Designing a minibinder against a DUF4268 domain-containing protein

The target is a DUF4268 domain-containing protein from Lachnospiraceae, with this sequence: MTLSIGSSACYISLSQIRKYGHVIVEWYISDDKDLYHKFFDNKDAIETEMGVQLEWNELPEKKASRILVCKDVDFDNKEKWSEQFDWMMDMAMKMKKAFKKYL

The starting binder has this sequence: EDLEIIIKIKKSKGIVTIEITIKKDGKTKRKRITMPSKSDESTFKKKFKKFIKFLKDVDIEVDIEYFFKIFVFLIKLLKTD

Structure prediction before any mutation:
């Protein structure tokens, strides 16, 4: 595992936002714009490996940068919770594998 | 109605850190749980109990089986090299 050992600035974040009906899987960079730009320079390769398009947010006015993928969900439908979990797991594993290459 | 659950995970120097942020009705509550990356089952269960207690203390309706799956997944995600 090189994700956490290679950089203390990076987290994988799983978010559930009931108000907007979103589940979000995010590569969170707490305070390292140079590392953000290194990932961004490899955007096409990362997205190709993951098989999805990501939302790339440098956030120059904030310390953190956020690279994420979002899924619309109905949190009141418990029958869909397993699907939401599976999607989160798939995206998190893909993010770890893809971003780890550029740490 | 206004509920956000944010779980951030990382591993550094053999320590797994899980940060849970709950934003509910304009209030933010945060909990940090740490454990060795090679924790035994007893340590894992103890930390999971702290996770569940925090959710209950901030008045989150808890499906224990669902959150157990999330917690197990987070640990598995960080164990792989």
């Amino acid at each position: 595992m090189t994700l956490s050992i290679g950089s203390s600035a990076c987290y994988i974040s799983l978010s559930q936002i009931r108000k907007y009906g979103h589940v979000i899987v995010e590569w969170y960079i707490s305070d390292d714009k140079d590392l953000y730009h290194k990932f961004f320079d490899n955007k096409d390769a990362i997205e190709t490996e993951m098989g999805v398009q990501l939302e790339w947010n440098e956030l120059p006015e904030k310390k953190a940068s956020r690279i994420l993928v979002c899924k619309d969900v109905d949190f009141d439908n418990k029958e869909k919770w397993s699907e939401q979990f599976d999607w989160m797991m798939d995206m998190a594993m893909k993010m770890k594998k893809a971003f780890k290459k550029y740490l | 109605e206004d509920l956000e659950i944010i779980i951030k995970i990382k591993k550094s120097k053999g320590i797994v850190t899980i940060e849970i942020t709950i934003k509910k009705d304009g209030k933010t509550k945060r909990k940090r749980i740490t454990m060795p990356s090679k924790s035994d089952e007893s340590t894992f269960k103890k930390k999971f109990k702290k996770f569940i207690k925090f959710l209950k203390d901030v008045d989150i309706e808890v499906d224990i089986e669902y959150f157990f799956k999330i917690f197990v997944f987070l640990i598995k995600l960080l164990k792989t090299d």

All structures and binding effects described here are predicted by computation rather than measured in a laboratory.

The first step, Ile5Leu/Tyr66Asn/Phe73Trp, gives a large predicted loss, so the starting binder remains the current lead. In that lead, Ile5 in the first strand pairs its backbone with the target's Gln16. From the binder's second helix, Tyr66 hydrogen-bonds to Gln16 and rests on the target's Trp81 and Phe85, while Phe73 lies against Met89, Ala92 and Met93. Asparagine gives up an aromatic surface and tryptophan needs extra room, but the variant cannot be placed reliably, and no single substitution can be blamed.

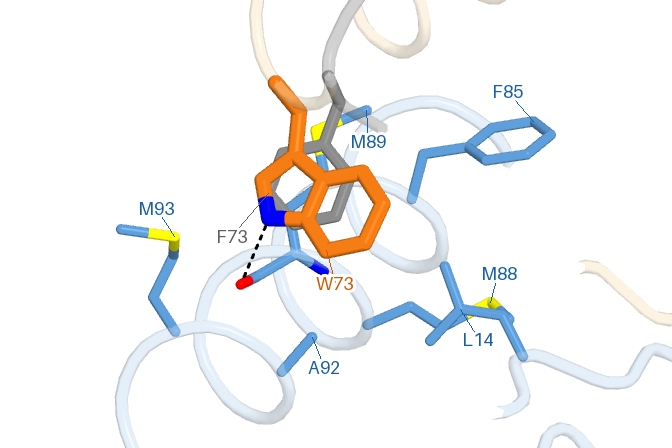
Phe73Trp is shown near the target's Met89, Ala92 and Met93, with the old side chain gray, the new one orange and target residues blue. Each close-up shows one of several predicted models, with close polar atoms joined by dashes; the discussion ignores those that don't recur across predictions.

Leu3Gln/Leu77Gly also produces a large predicted loss. The binder's Leu3 lies along the target's Arg18, their backbones paired, and Leu77 in the second helix covers the target's Ala92, Met93 and Lys96. The variant's binding position is uncertain, but glycine offers no side chain and tends to destabilize helices, which may contribute.

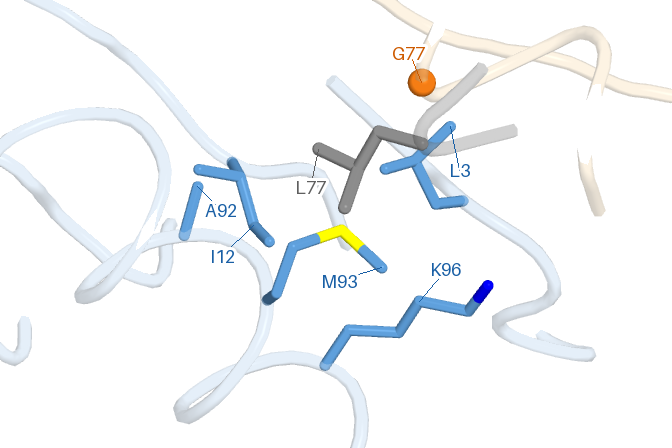
Leu77Gly is shown with the target's Ile12, Ala92, Met93 and Lys96.

With Asp2Asn/Ile5Gly/Lys10Ile, the predicted loss is again large. The binder's Asp2 only grazes the target, but Lys10 hydrogen-bonds to the target's Tyr11 and the backbone of Ser8, which an isoleucine side chain cannot do. Glycine at position 5 could also loosen the pairing strand. No dependable pose emerges to test either idea.

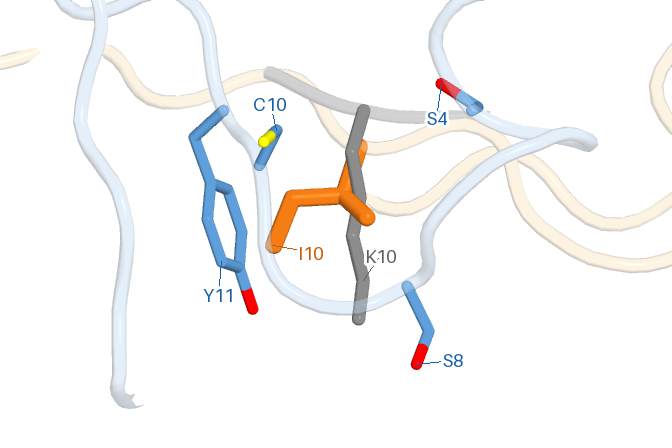
Lys10Ile, overlaid on the earlier design's pose, is shown with the target's Ser8 and Tyr11.

Lys8Ala/Lys11Pro/Asp81Asn results in a predicted loss. The binder's Lys8 stretches across Tyr11, Ser13 and Tyr28 on the target's strands, whereas alanine reaches only Tyr11. Pro11 picks up the target's Ile5, and the binder's last residue stays peripheral. The binder's Lys10 and Glu19 also lose their hydrogen bonds to the target, suggesting that the shorter side chain or the proline unsettles this region.

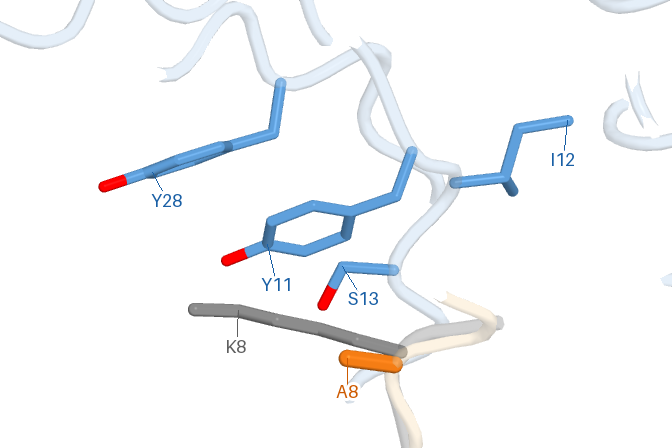
Lys8Ala is shown with the target's Tyr11, Ser13 and Tyr28.

Phe73Ile brings a large predicted gain and becomes the current lead. Isoleucine keeps the target's Met89, releases Ala92 and Met93, and takes over contact with Leu14 from the binder's Leu74. Nearby, the binder's Tyr66 gains a hydrogen bond to the target's Gln84, and Ile70 meets Met88. Because this substitution comes alone, it earns the credit. A compact, branched side chain probably lets the helix settle better between the target's strand and helix.

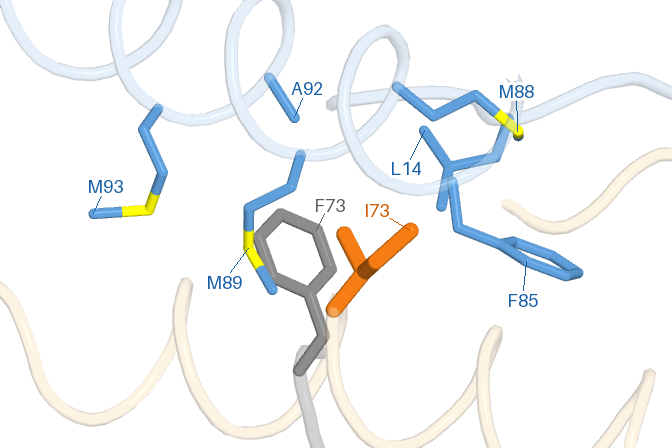
Phe73Ile is shown with the target's Leu14, Met89, Ala92 and Met93.

A large predicted loss follows Lys8Ser/Ser12Thr/Lys13Arg. Serine at binder position 8 keeps the target's Tyr11 and Ser13 but falls short of Tyr28, and neither Thr12 nor Arg13 holds a lasting contact. The binder's Glu19 also leaves Tyr11. The long hydrocarbon stem of Lys8 may be useful for covering these aromatic rings.

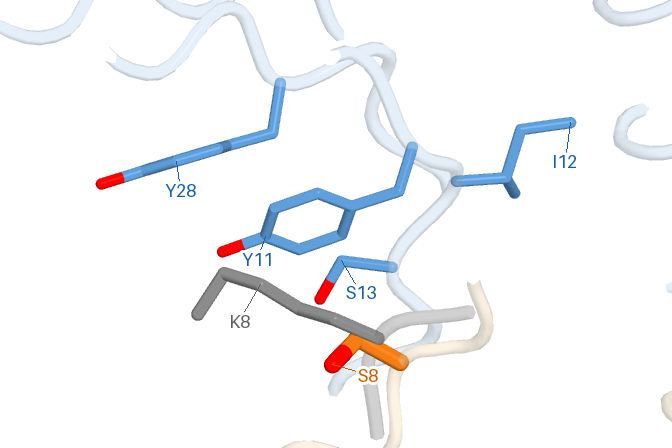
Lys8Ser is shown with the target's Tyr11, Ser13 and Tyr28.

Glu1Asp/Ile9Ala/Leu77Val yields a predicted gain, and all three substitutions enter the current lead. The binder's previously free first residue now forms a backbone hydrogen bond with the target's Lys19. Ala9 and Val77 both stop packing against the target's Ile12, though Ala9 keeps its backbone pairing there and Val77 retains Ala92, Met93 and Lys96. The binder's Leu74 now meets Ile12, and Ile70 meets Leu14. Smaller side chains may let the helix nestle closer, but their shares of the gain cannot be separated.

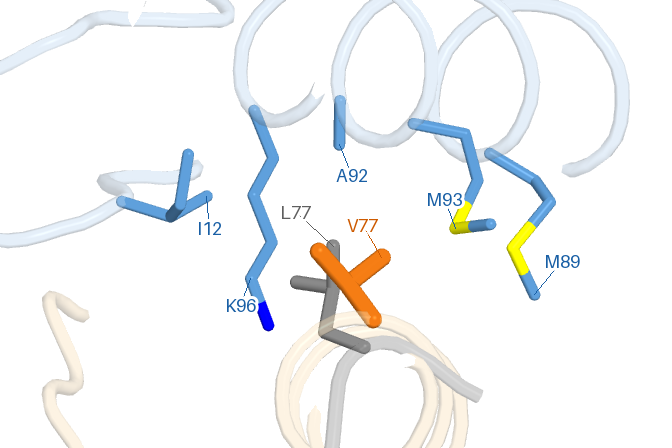
Leu77Val is shown with the target's Ile12, Ala92, Met93 and Lys96.

For Lys8Val/Ala9Pro, the outcome is a large predicted loss. The binder's Val8 misses the target's Tyr28, and Pro9 loses the backbone hydrogen bonding to Ile12. Proline has no amide hydrogen to donate and fits poorly in a paired strand, making it a plausible cause alongside the missing lysine.

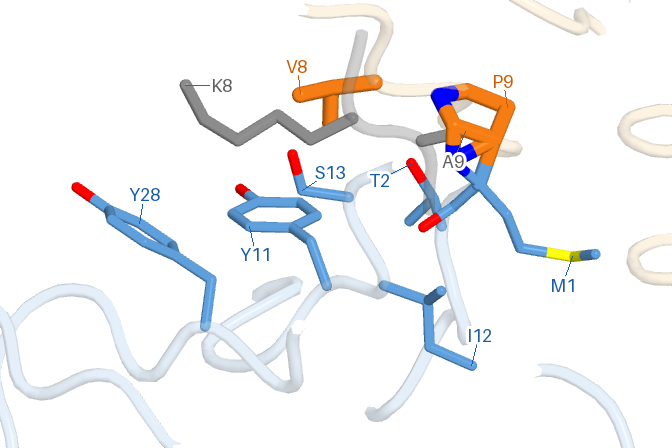
Lys8Val/Ala9Pro is shown with the target's Tyr11, Ile12, Ser13 and Tyr28.

Ile6Thr/Lys49Gln gives a predicted gain and is carried forward as the current lead. The binder's Ile6 only brushes the target's strand, whereas threonine hydrogen-bonds to Ser15 there. Threonine keeps the branching that suits a strand while adding a hydroxyl for a polar neighbor. Position 49, in the binder's first helix, has no stable target contact either way, so Thr6 is the likelier contributor, although it is not tested alone.

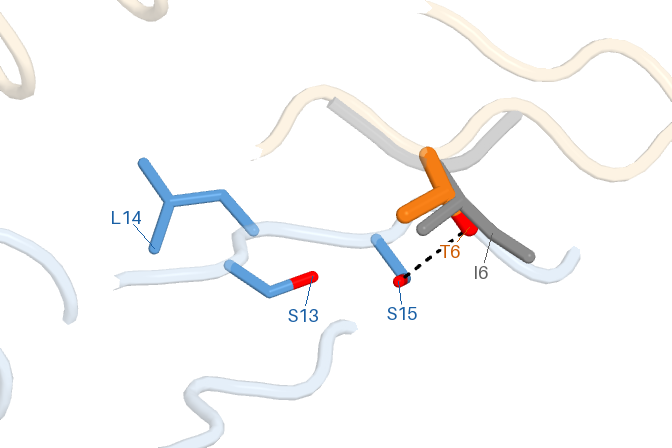
Ile6Thr is shown with the target's Ser13, Leu14 and Ser15.

Ile5Leu/Ile7Asp/Leu78Tyr leads to a large predicted loss. In the current lead, Ile5 and Ile7 pair with the backbones of the target's Gln16 and Leu14, while Leu78 scarcely reaches Lys96. Aspartate is a poor strand former and would put a charge near hydrophobic Leu14. That explanation is tentative, since the variant has no reliable placement.

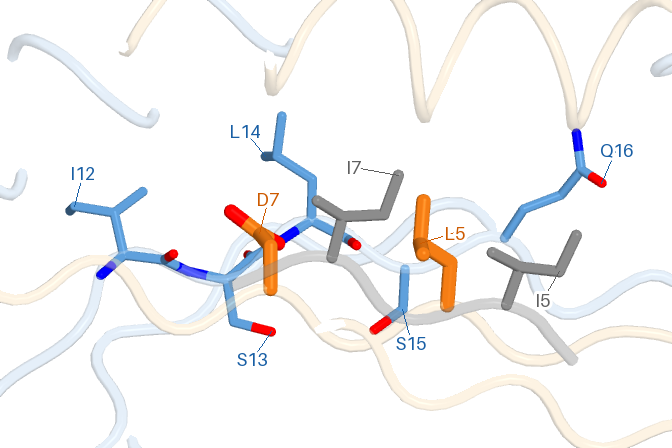
Ile5Leu/Ile7Asp, overlaid on the earlier design's pose, is shown with the target's Ile12, Leu14 and Gln16.

The predicted loss from Ala9Tyr/Leu78Phe is large. The binder's Tyr9 preserves the backbone pairing with the target's Ile12, and Phe78 remains at the fringe of Lys96, so neither ring adds real packing. Farther off, the binder's Asp1 loses a salt bridge to the target's Arg18, and Glu19 its hydrogen bond to Tyr11. The local contacts do not explain so large an effect.

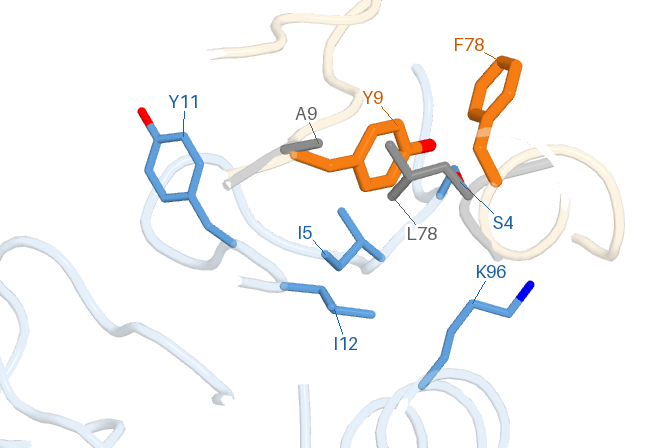
Ala9Tyr/Leu78Phe is shown with the target's Tyr11, Ile12 and Lys96.

Tyr66Val/Thr80Val causes a large predicted loss. Valine at binder position 66 still touches the target's Trp81 and Phe85, but gives up Phe75 and the hydrogen bond to Gln84. Val80 keeps threonine's contacts with the target's Met93 and Lys96. This points toward the missing tyrosine, whose ring and hydroxyl suit an aromatic patch with a polar edge.

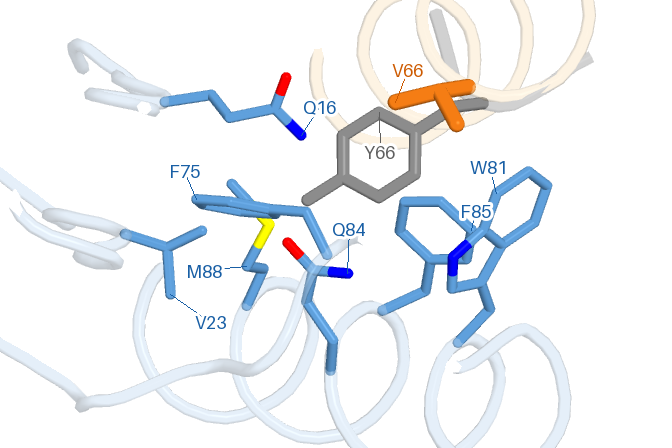
Tyr66Val is shown with the target's Phe75, Trp81, Gln84 and Phe85.

Glu19Asp/Ile73Met comes out as a large predicted loss. In the binder's second strand, the shorter Asp19 no longer hydrogen-bonds to the target's Tyr11, although the binder's Arg32 now does. Methionine at position 73 keeps the target's Phe85 and Met89 but trades Leu14 for Met88. It may bridge the target's strand and helix less well than isoleucine, though either substitution could be responsible.

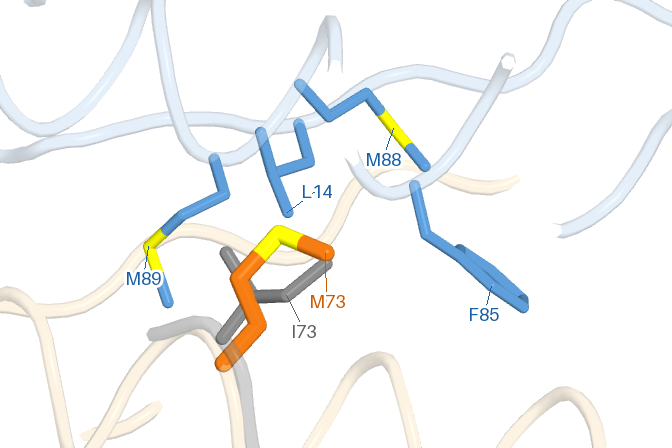
Ile73Met is shown with the target's Leu14, Phe85, Met88 and Met89.

Asp1Phe/Thr6Leu/Glu19Leu registers a predicted loss. The binder's Phe1 abandons the target's Arg18 and Lys19, Leu6 cannot hydrogen-bond to Ser15, and Leu19 touches Tyr11 without bonding to it. Each substitution puts a hydrophobic group where a polar one had a partner, apparently with too little new packing to compensate.

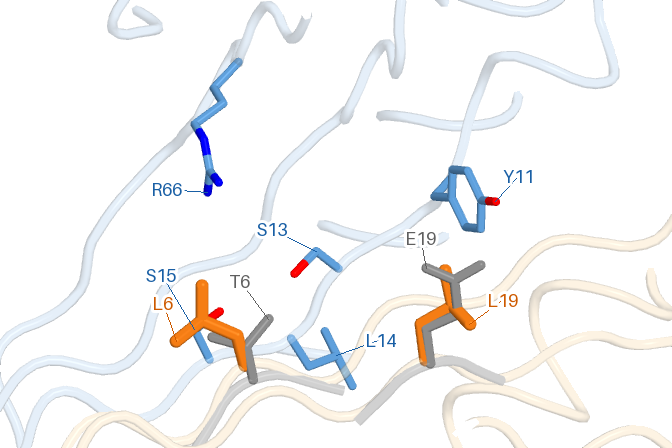
Thr6Leu/Glu19Leu is shown with the target's Tyr11, Ser13 and Ser15.

Glu4Asp/Phe67Leu/Ile70Gln delivers a predicted gain and becomes the current lead. The binder's Asp4 stays against the target's Ile17, while Leu67 largely withdraws from Gln16. Gln70 gives up the target's Phe85, keeps Leu14 and Met88, and hydrogen-bonds to Gln16. Glutamine plausibly suits this boundary because its stem packs while its amide finds a polar partner. The binder's Asp2 and Glu65 also gain salt bridges to the target's Lys19 and Lys78, respectively, as Asp1 loses its contacts, so the credit belongs to the set.

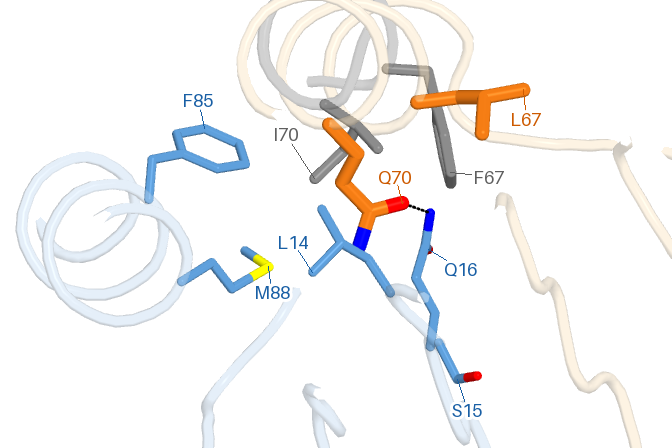
Phe67Leu/Ile70Gln is shown with the target's Leu14, Gln16, Phe85 and Met88.

Ala9Leu makes essentially no predicted difference, and the current lead keeps alanine. Both residues pair with the backbone of the target's Ile12, and leucine adds no packing of its own. The backbone seems to do the work at this binder position.

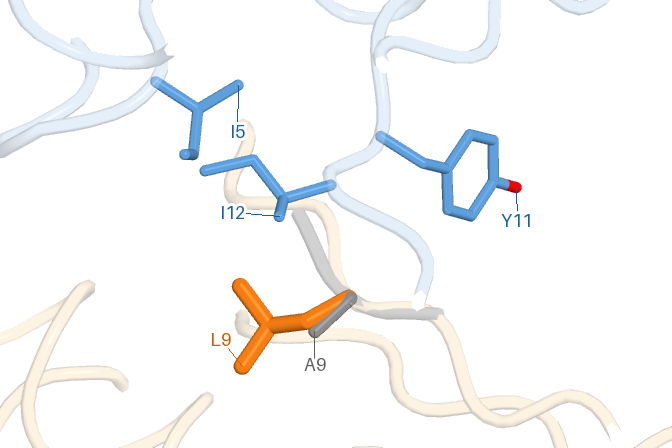
Ala9Leu is shown with the target's Ile5, Tyr11 and Ile12.

The best design overall carries Glu1Asp/Glu4Asp/Ile6Thr/Ile9Ala/Lys49Gln/Phe67Leu/Ile70Gln/Phe73Ile/Leu77Val. It shows a large predicted gain over the start, with a confidently modelled interface, and has this sequence: DDLDITIKAKKSKGIVTIEITIKKDGKTKRKRITMPSKSDESTFKKKFQKFIKFLKDVDIEVDIEYLFKQFVILIKVLKTD

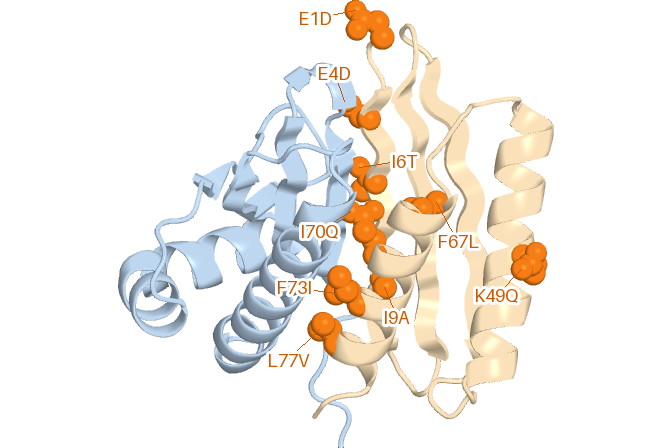
The whole final complex is shown with the target pale blue, the binder pale orange and side chains that differ from the start as orange spheres.

The predictions favor a binder whose strand pairs, through positions 3, 5, 7 and 9, with the target's Arg18, Gln16, Leu14 and Ile12. Along that strand, they favor threonine at 6 for the target's Ser15, a long lysine at 8 across Tyr11 and Tyr28, and lysine at 10 for the Ser8 backbone. Position 9 accepts alanine or leucine. Several predicted losses break the bond between the binder's Glu19 and the target's Tyr11, but the best design does not show it either, so it appears dispensable.

In the binder's second helix, the predictions favor tyrosine at 66 for the target's aromatic patch and Gln84, glutamine at 70 for Gln16, and compact hydrophobic residues at 73 and 77 against Leu14, Met89, Ala92 and Met93. Acidic residues at binder positions 2 and 65 complement the target's lysines at the rim. The changes to avoid are glycine, proline or an inward-facing charge in the pairing strand, shortening Lys8 or Tyr66, stripping the side chain from 77, adding aromatic bulk at 9, 73 or 78, and replacing partnered polar groups with hydrophobic ones. Apart from the preference for isoleucine over phenylalanine at 73 and the tolerance at 9, these lessons are inferred from substitutions made in combination.